Scientist: How does an antibody grip a largely helical surface where acidic and basic side chains crowd around a few hydrophobic ones? The target is the PTS lactose/cellobiose transporter subunit IIA from Clostridium innocuum.

Target: MDDEIVECSMDMILNAGNARNACFQALEKMKDFSFCEAAELLEQAKQNILKSHQAHTGYMQKSIQQEQNEYCVLFAHAQDTLMTINTEINLTGYMMDIFRHYDERIRQLEAVIEKG

Starting Fv: VH: EVKLHQSGAELVNPGASVKISCKAPGYTYTAYFNEWVKQRPGHGLEWIGEIFTLFGTTNYNEKFKDKATFTADTSSNTAYMQLSSLTSDDSAVYYCAKGLYKYWGQGTTVTVSS VL: DIELTQSPSSMYASLGERVTITCKASQDVKGRFNWFQQKPGKSPKTLIYHTTDRTDGVPSRFSGSGSGQDYSLIISSLEFEDMGIYYCLQERYVPETFGGGTKLELK

Modelled complex:
Amino acid sequence: MDDEIVECSMDMILNAGNARNACFQALEKMKDFSFCEAAELLEQAKQNILKSHQAHTGYMQKSIQQEQNEYCVLFAHAQDTLMTINTEINLTGYMMDIFRHYDERIRQLEAVIEKG
Amino acid sequence: EVKLHQSGAELVNPGASVKISCKAPGYTYTAYFNEWVKQRPGHGLEWIGEIFTLFGTTNYNEKFKDKATFTADTSSNTAYMQLSSLTSDDSAVYYCAKGLYKYWGQGTTVTVSS
Amino acid sequence: DIELTQSPSSMYASLGERVTITCKASQDVKGRFNWFQQKPGKSPKTLIYHTTDRTDGVPSRFSGSGSGQDYSLIISSLEFEDMGIYYCLQERYVPETFGGGTKLELK
Repeated sequence: MDDEIVECSMDMILNAGNARNACFQALEKMKDFSFCEAAELLEQAKQNILKSHQAHTGYMQKSIQQEQNEYCVLFAHAQDTLMTINTEINLTGYMMDIFRHYDERIRQLEAVIEKG
Repeated sequence: EVKLHQSGAELVNPGASVKISCKAPGYTYTAYFNEWVKQRPGHGLEWIGEIFTLFGTTNYNEKFKDKATFTADTSSNTAYMQLSSLTSDDSAVYYCAKGLYKYWGQGTTVTVSS
Repeated sequence: DIELTQSPSSMYASLGERVTITCKASQDVKGRFNWFQQKPGKSPKTLIYHTTDRTDGVPSRFSGSGSGQDYSLIISSLEFEDMGIYYCLQERYVPETFGGGTKLELK
């Protein structure tokens, strides 16, 4: 197993893991209706997943230039990890938009009750 | 960013009435407090009142109870404020705000001549 | 009516300075408290609602705190774009009432 593919795979997993941690922290902030903080954490997640994508792209370009295209279980795991976490980040973005809208509606109704 | 669209500036005679519109384009949720705010130069911000558009219920600042009348058309997502018996003290910029101040209109300048 | 006593009425501050604007309500307003920024010739912009919650797009250097009758807006590190007039609002009781405003100017 080439040291370079192992190092690339570990870089991909590390950056994707950091992205997932930030994404889960964003979800925790959404539970407290802290959408501004959640949005900041989600942006951090997107920046970390971008680093993971850049490592993946860099290795794939080098592999093509050197005509190396060998299967590596660790790299396959790294790709699966990257793609899975990227989906979680995208879904969290949609969830944030949905829950923010409902939070607005709930706050209007709370104001009606308070003023009545 | 969603912005409220208010009707244009008004130059009117004393004793006249004016009706200001406030439209929230492209937003389909119609159950909002629509707030009306007055600003005269050097006087800060003054709350006129509000309408809850789903039920048409209103709360007025006592100072404006005989000056302002609120209505809403939920089918067009538009709120209205009519100001009656205008005097020079009514010359101001009038703002609408919606969603408990989440969205603000651009303001409508009303000028009551001499 | 709930009176909001906003302090200071005006102030000068340097870039990077921590700025605190306060607002005292004449009675408990249950945290239904908002902060607005208004620049010359523009509509007000909501910075903080429900005492502590930032509106989307508002920088993290803005924060709100308080409870009961005492509320504060804090700018942790002043930037040039933060110049303008700041208003507080209580929205718990009818009529809703604004503070007198705070004009923030560059030193």

Colleague: Buried charges need partners, and hydrophobic groups need a close fit. All structures and binding effects here are computed, with no experimental measurements behind them. Numbering is sequential along each chain. Antibody residues carry HC (heavy chain) or LC (light chain), and unprefixed residues are the target's. Each trial is compared with the template, the best design so far.

Scientist: What happens with HC p.Leu100Ser, LC p.Arg32Tyr and LC p.Asp53Val?

Colleague: A large predicted loss. In the template, HC Leu100 rests against Gln108 and Ala111, while LC Arg32 and LC Asp53 form salt bridges to Glu114 and Arg107. The variant has no reliable pose, so the cause stays unassigned.

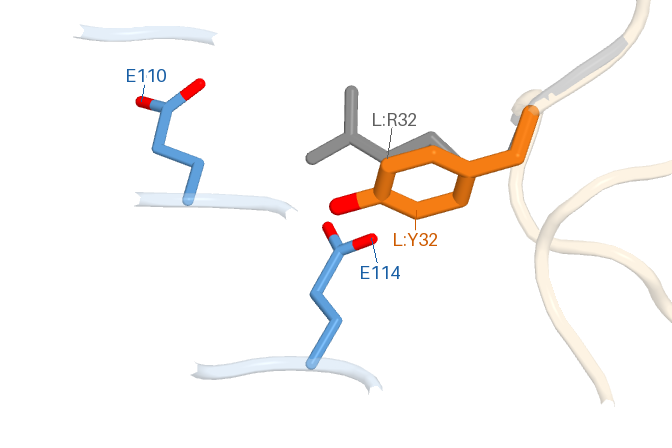
LC p.Arg32Tyr, overlaid on the earlier pose near Glu110 and Glu114, with the old side chain gray, the new orange and target residues blue. Throughout, dashed lines are the polar contacts of just the one model drawn; the description keeps to bonds found in a majority of the models.

Scientist: And HC p.Ala31Tyr, LC p.Thr55Met and LC p.Glu91Tyr?

Colleague: They give a predicted gain and become the template. HC Ala31 only grazed Gln108, whereas the larger tyrosine reaches Arg105, although HC Tyr29 loses that contact. LC Met55 has no steady partner, and LC Tyr91 skims Lys115 as the glutamate did. New CDR-H2 packing on Leu109 and Val112 may help, but no single mutation can take credit.

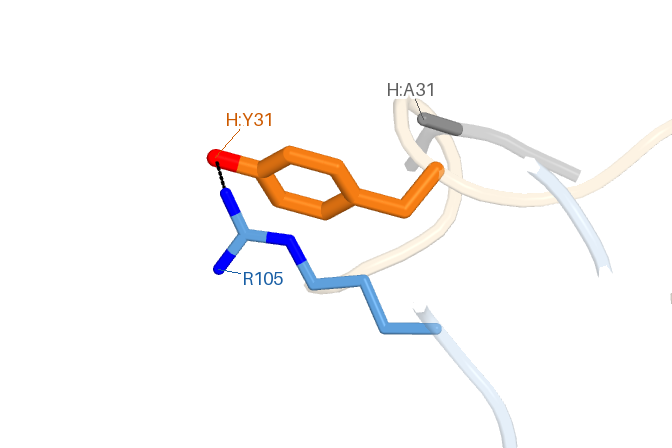
HC p.Ala31Tyr beside Arg105.

Scientist: What about HC p.Tyr31Asp with LC p.Arg92Tyr?

Colleague: The prediction hardly moves, so the template stays. HC Asp31 gives up Arg105, and LC Tyr92 still lies against Glu114 but loses arginine's hydrogen bond to its backbone. New contacts from HC Thr30 to His101, Arg105 and Gln108 may compensate.

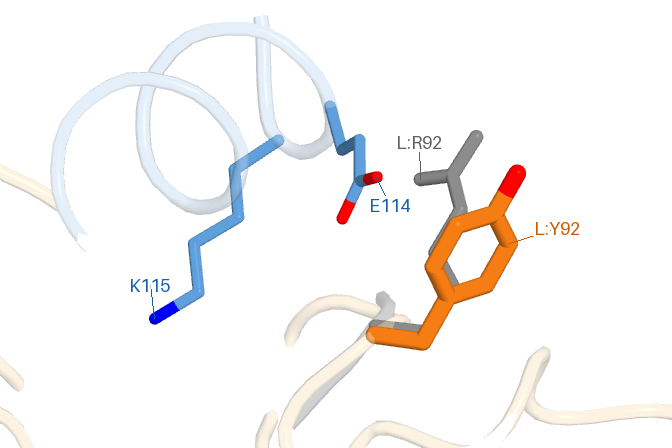
LC p.Arg92Tyr with Glu114 and Lys115.

Scientist: How do HC p.Phe55Leu and LC p.Tyr93Lys fare?

Colleague: About even with the template. HC Phe55 covered Leu109 and Val112, while leucine only brushes Val112. LC position 93 has no steady partner either way. That ring's packing seems dispensable.

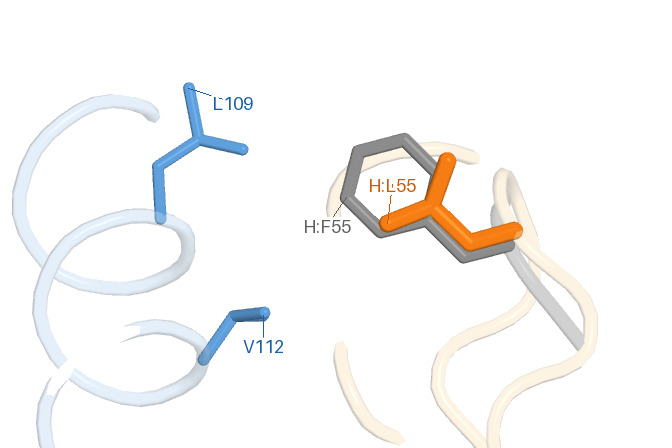
HC p.Phe55Leu near Leu109 and Val112.

Scientist: Suppose we combine HC p.Phe52Asp and LC p.Asp53Asn.

Colleague: The predicted loss is large. HC Phe52 sat against Gln108, Leu109 and Val112, and LC Asp53 paired with Arg107. A carboxylate on that hydrophobic patch would plausibly be costly to strip of water, but with two mutations and no dependable pose, that remains an inference.

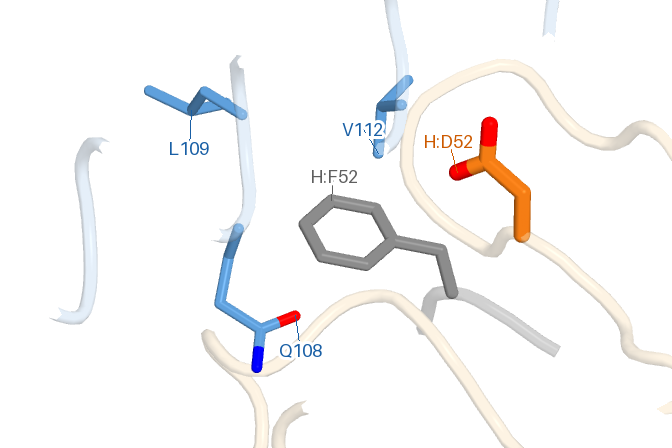
HC p.Phe52Asp with Gln108, Leu109 and Val112.

Scientist: What do HC p.Phe33Ile and LC p.Glu96Asp do?

Colleague: They leave predicted binding essentially unchanged. HC Ile33 lets go of Ala111 but keeps Val112 and the backbone hydrogen bond to Gln108. LC Asp96, though shorter than glutamate, still forms the salt bridge to Lys115.

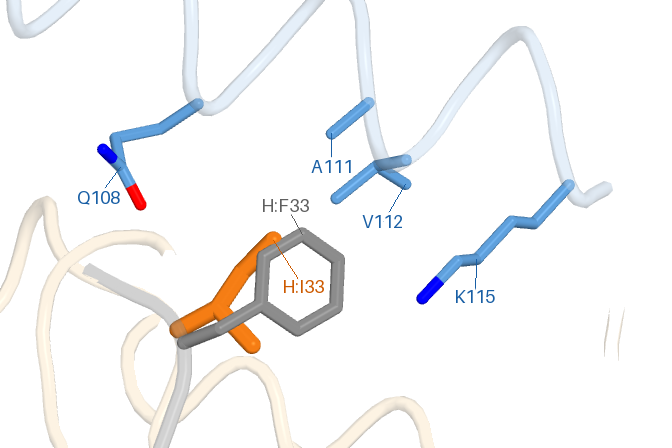
HC p.Phe33Ile among Gln108, Ala111, Val112 and Lys115.

Scientist: And HC p.Tyr31Leu, HC p.Leu100Ile and LC p.Arg92Pro?

Colleague: No appreciable predicted change. HC Leu31 meets Glu104 instead of Arg105, and HC Ile100 keeps Gln108 but drops Ala111. LC Pro92 cannot donate arginine's hydrogen bond to the Glu114 backbone, which again looks expendable. HC Thr30 gains contacts that may offset these changes.

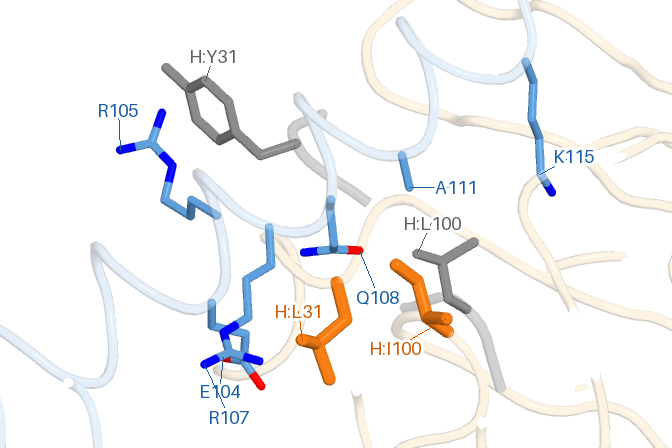
HC p.Leu100Ile and HC p.Tyr31Leu with Glu104, Arg105, Arg107, Gln108, Ala111 and Lys115.

Scientist: What comes of HC p.Phe33Leu plus LC p.Tyr91Asp?

Colleague: A predicted loss. HC Leu33 keeps Gln108 and Val112 and loses Ala111, as isoleucine did, while LC Asp91 stays at the fringe of Lys115. HC Gly99 also loses its backbone hydrogen bond to Gln108, but that has happened in neutral trials too. The contacts leave this result unexplained.

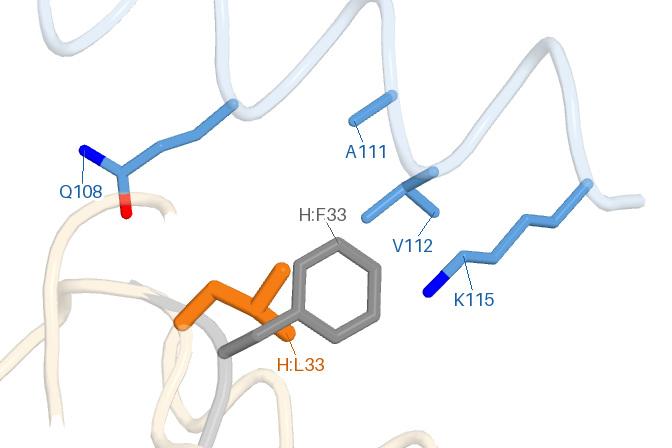
HC p.Phe33Leu among Gln108, Ala111, Val112 and Lys115.

Scientist: Take HC p.Gly99Leu, LC p.Arg32Leu and LC p.Tyr49Arg.

Colleague: That brings a large predicted loss, with no trustworthy pose. HC Gly99 bonded to Gln108 through its backbone, and a side chain there may crowd the loop. LC Leu32 cannot form arginine's salt bridge to Glu114. LC Tyr49 hydrogen-bonded to Glu104 and lay against Arg107, which could repel an arginine. Any of these might contribute.

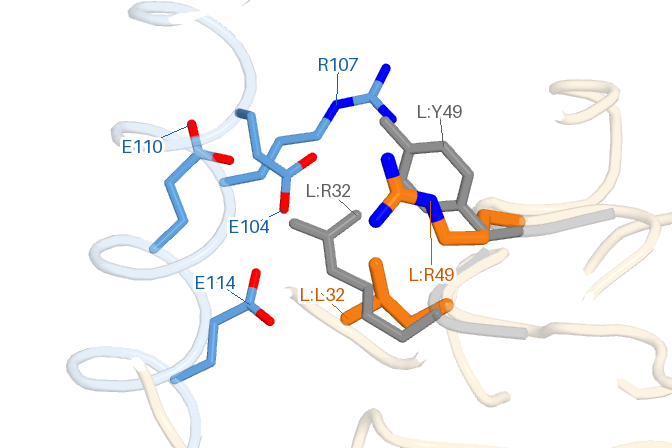
LC p.Arg32Leu and LC p.Tyr49Arg, overlaid on the earlier pose near Glu104, Arg107, Glu110 and Glu114.

Scientist: What if HC p.Phe33Ile accompanies HC p.Phe55Leu?

Colleague: The prediction is level with the template. HC Ile33 trades Ala111 for packing on Gln108, and HC Leu55 leaves Leu109 and Val112. Neither ring appears essential.

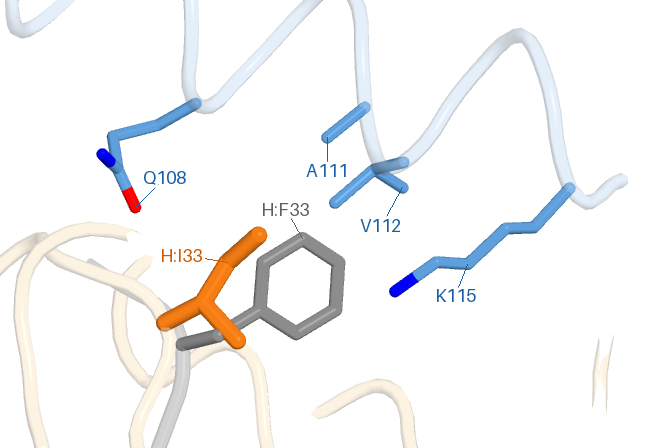
HC p.Phe33Ile with Gln108, Ala111, Val112 and Lys115.

Scientist: And HC p.Phe33Ile with LC p.Asp56Leu?

Colleague: This pair yields a predicted gain, and both enter the template. HC Ile33 holds Gln108 and Val112 as before. LC Leu56 exchanges a salt bridge to Arg100 for packing against Phe35 and Arg100, and HC Tyr103 gains a hydrogen bond to Glu104. Since the isoleucine appeared in two neutral pairs, I suspect the leucine, whose nonpolar surface suits Phe35, though it is never tested alone.

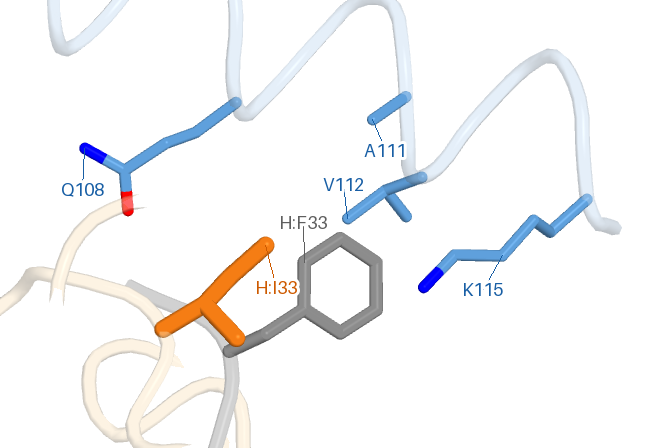
HC p.Phe33Ile facing Gln108, Ala111, Val112 and Lys115.

Scientist: Where do HC p.Thr28Ser and HC p.Tyr103Phe leave us?

Colleague: With a predicted loss. HC Ser28 lacks threonine's methyl group and loses His101. HC Phe103 lacks the hydroxyl that bonded to Arg100 and Glu104, and keeps no steady contact. Small groups seem to matter here, though their shares cannot be separated.

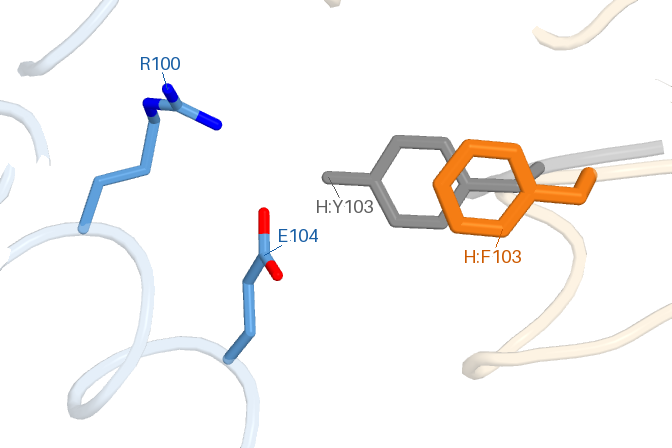
HC p.Tyr103Phe near Arg100 and Glu104.

Scientist: How about HC p.Leu54Val and LC p.Glu96Leu?

Colleague: The result is a large predicted loss. HC position 54 gives up only a glancing contact with Arg105, but LC Leu96 forfeits the salt bridge to Lys115, and the pose shifts. Aspartate kept that bridge in a neutral trial, so the charge probably matters more than the length.

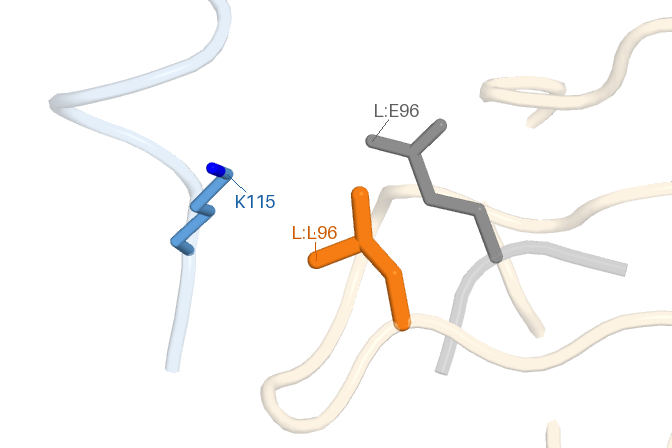
LC p.Glu96Leu beside Lys115.

Scientist: Consider HC p.Phe52Tyr, LC p.Arg32His and LC p.Leu56Gln.

Colleague: Together they incur a large predicted loss. HC Tyr52 still covers Leu109 and Val112. LC His32 reaches Glu114 with a hydrogen bond in place of the salt bridge, and LC Gln56 loses Phe35 and scarcely meets Arg100. The LC mutations look likelier causes, though the added hydroxyl could also carry a cost.

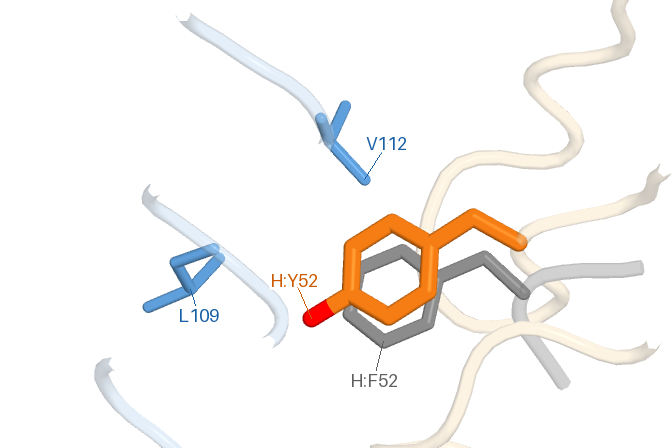
HC p.Phe52Tyr with Leu109 and Val112.

Scientist: What follows from HC p.Tyr29Phe and LC p.Leu56Thr?

Colleague: Here there is a predicted loss. HC position 29 surrenders only a faint contact with Glu104. LC Thr56, shorter and more polar than leucine, merely skims Phe35, Cys36, Ala39 and Arg100. That fits a preference for a larger hydrophobic side chain in this template.

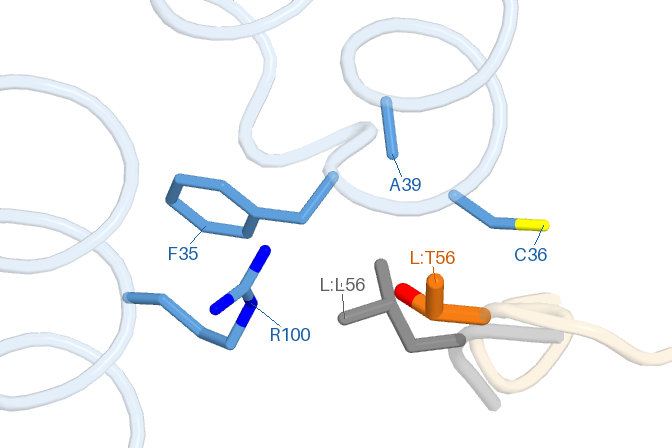
LC p.Leu56Thr near Phe35, Cys36, Ala39 and Arg100.

Scientist: And HC p.Ile33Ser, HC p.Tyr103Gly and LC p.Met55Phe?

Colleague: Another large predicted loss. HC Ser33 hydrogen-bonds to Gln108 but no longer packs against it or Val112. HC Gly103 abandons Arg100 and Glu104, while LC Phe55 grazes Cys36 as methionine did. Shrinking two contacting side chains probably leaves gaps.

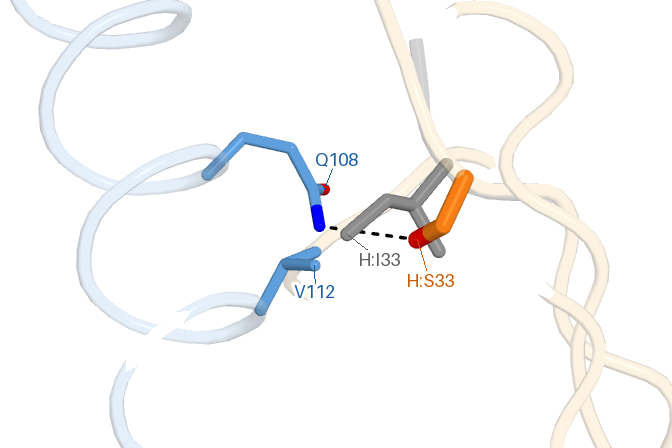
HC p.Ile33Ser with Gln108 and Val112.

Scientist: What about LC p.His50Tyr with LC p.Asp53Gln?

Colleague: A predicted gain, making this the template. LC Tyr50 stays against Arg107 without histidine's hydrogen bond. LC Gln53 gives up its salt bridge to Arg107 and lightly touches it, Asp32, Phe33 and Ser34. Tyrosine may suit arginine's flat charged group, and removing an acid near Asp32 may ease repulsion, but the contacts alone do not explain the gain.

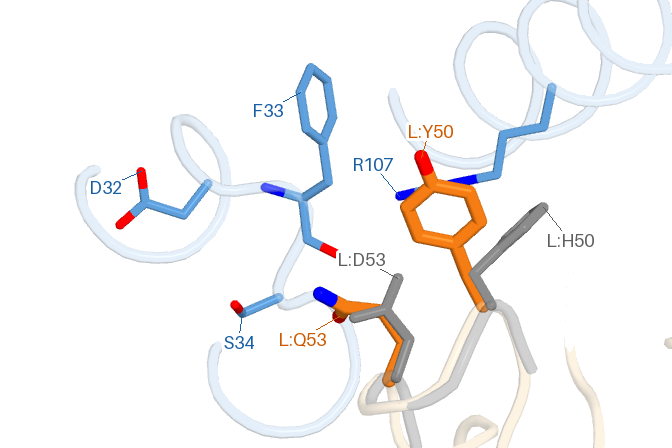
LC p.Asp53Gln and LC p.His50Tyr with Asp32, Phe33, Ser34 and Arg107.

Scientist: Which design is best overall?

Colleague: That one, with a large predicted gain over the start and a moderately confident interface. It carries HC Tyr31 and Ile33, and LC Tyr50, Gln53, Met55, Leu56 and Tyr91.

Final Fv: VH: EVKLHQSGAELVNPGASVKISCKAPGYTYTYYINEWVKQRPGHGLEWIGEIFTLFGTTNYNEKFKDKATFTADTSSNTAYMQLSSLTSDDSAVYYCAKGLYKYWGQGTTVTVSS VL: DIELTQSPSSMYASLGERVTITCKASQDVKGRFNWFQQKPGKSPKTLIYYTTQRMLGVPSRFSGSGSGQDYSLIISSLEFEDMGIYYCLQYRYVPETFGGGTKLELK

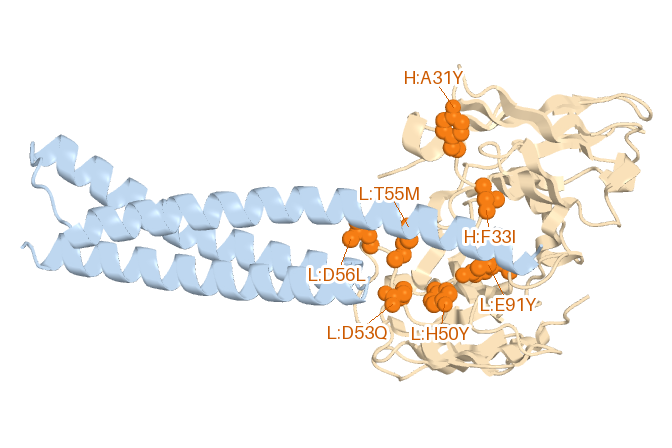
The final complex, with the target pale blue, the binder pale orange and side chains differing from the start as orange spheres.

Scientist: So what does this target want?

Colleague: The predictions favor hydrophobic side chains at HC positions 33, 52 and 100, covering Gln108, Leu109, Ala111 and Val112. Around them go charge partners: acids at HC 50 and LC 96 for Lys115, LC Arg32 for Glu114, LC Arg54 for Glu40 and HC Lys102 for Glu104. Tyrosines serve twice, with HC Tyr32 and Tyr103 hydrogen-bonding to Glu104, and LC Tyr49 and Tyr50 lying against Arg107. Leucine is favored at LC 56, although it is not among the final model's main contacts.

Since the mutations come in groups, these preferences are inferences. They argue against small polar or charged residues on the hydrophobic patch, removing the charge at LC 32 or LC 96, and losing the HC Tyr103 hydroxyl. Not every salt bridge needs keeping, as those from LC Asp53 and LC Asp56 both disappear in predicted gains.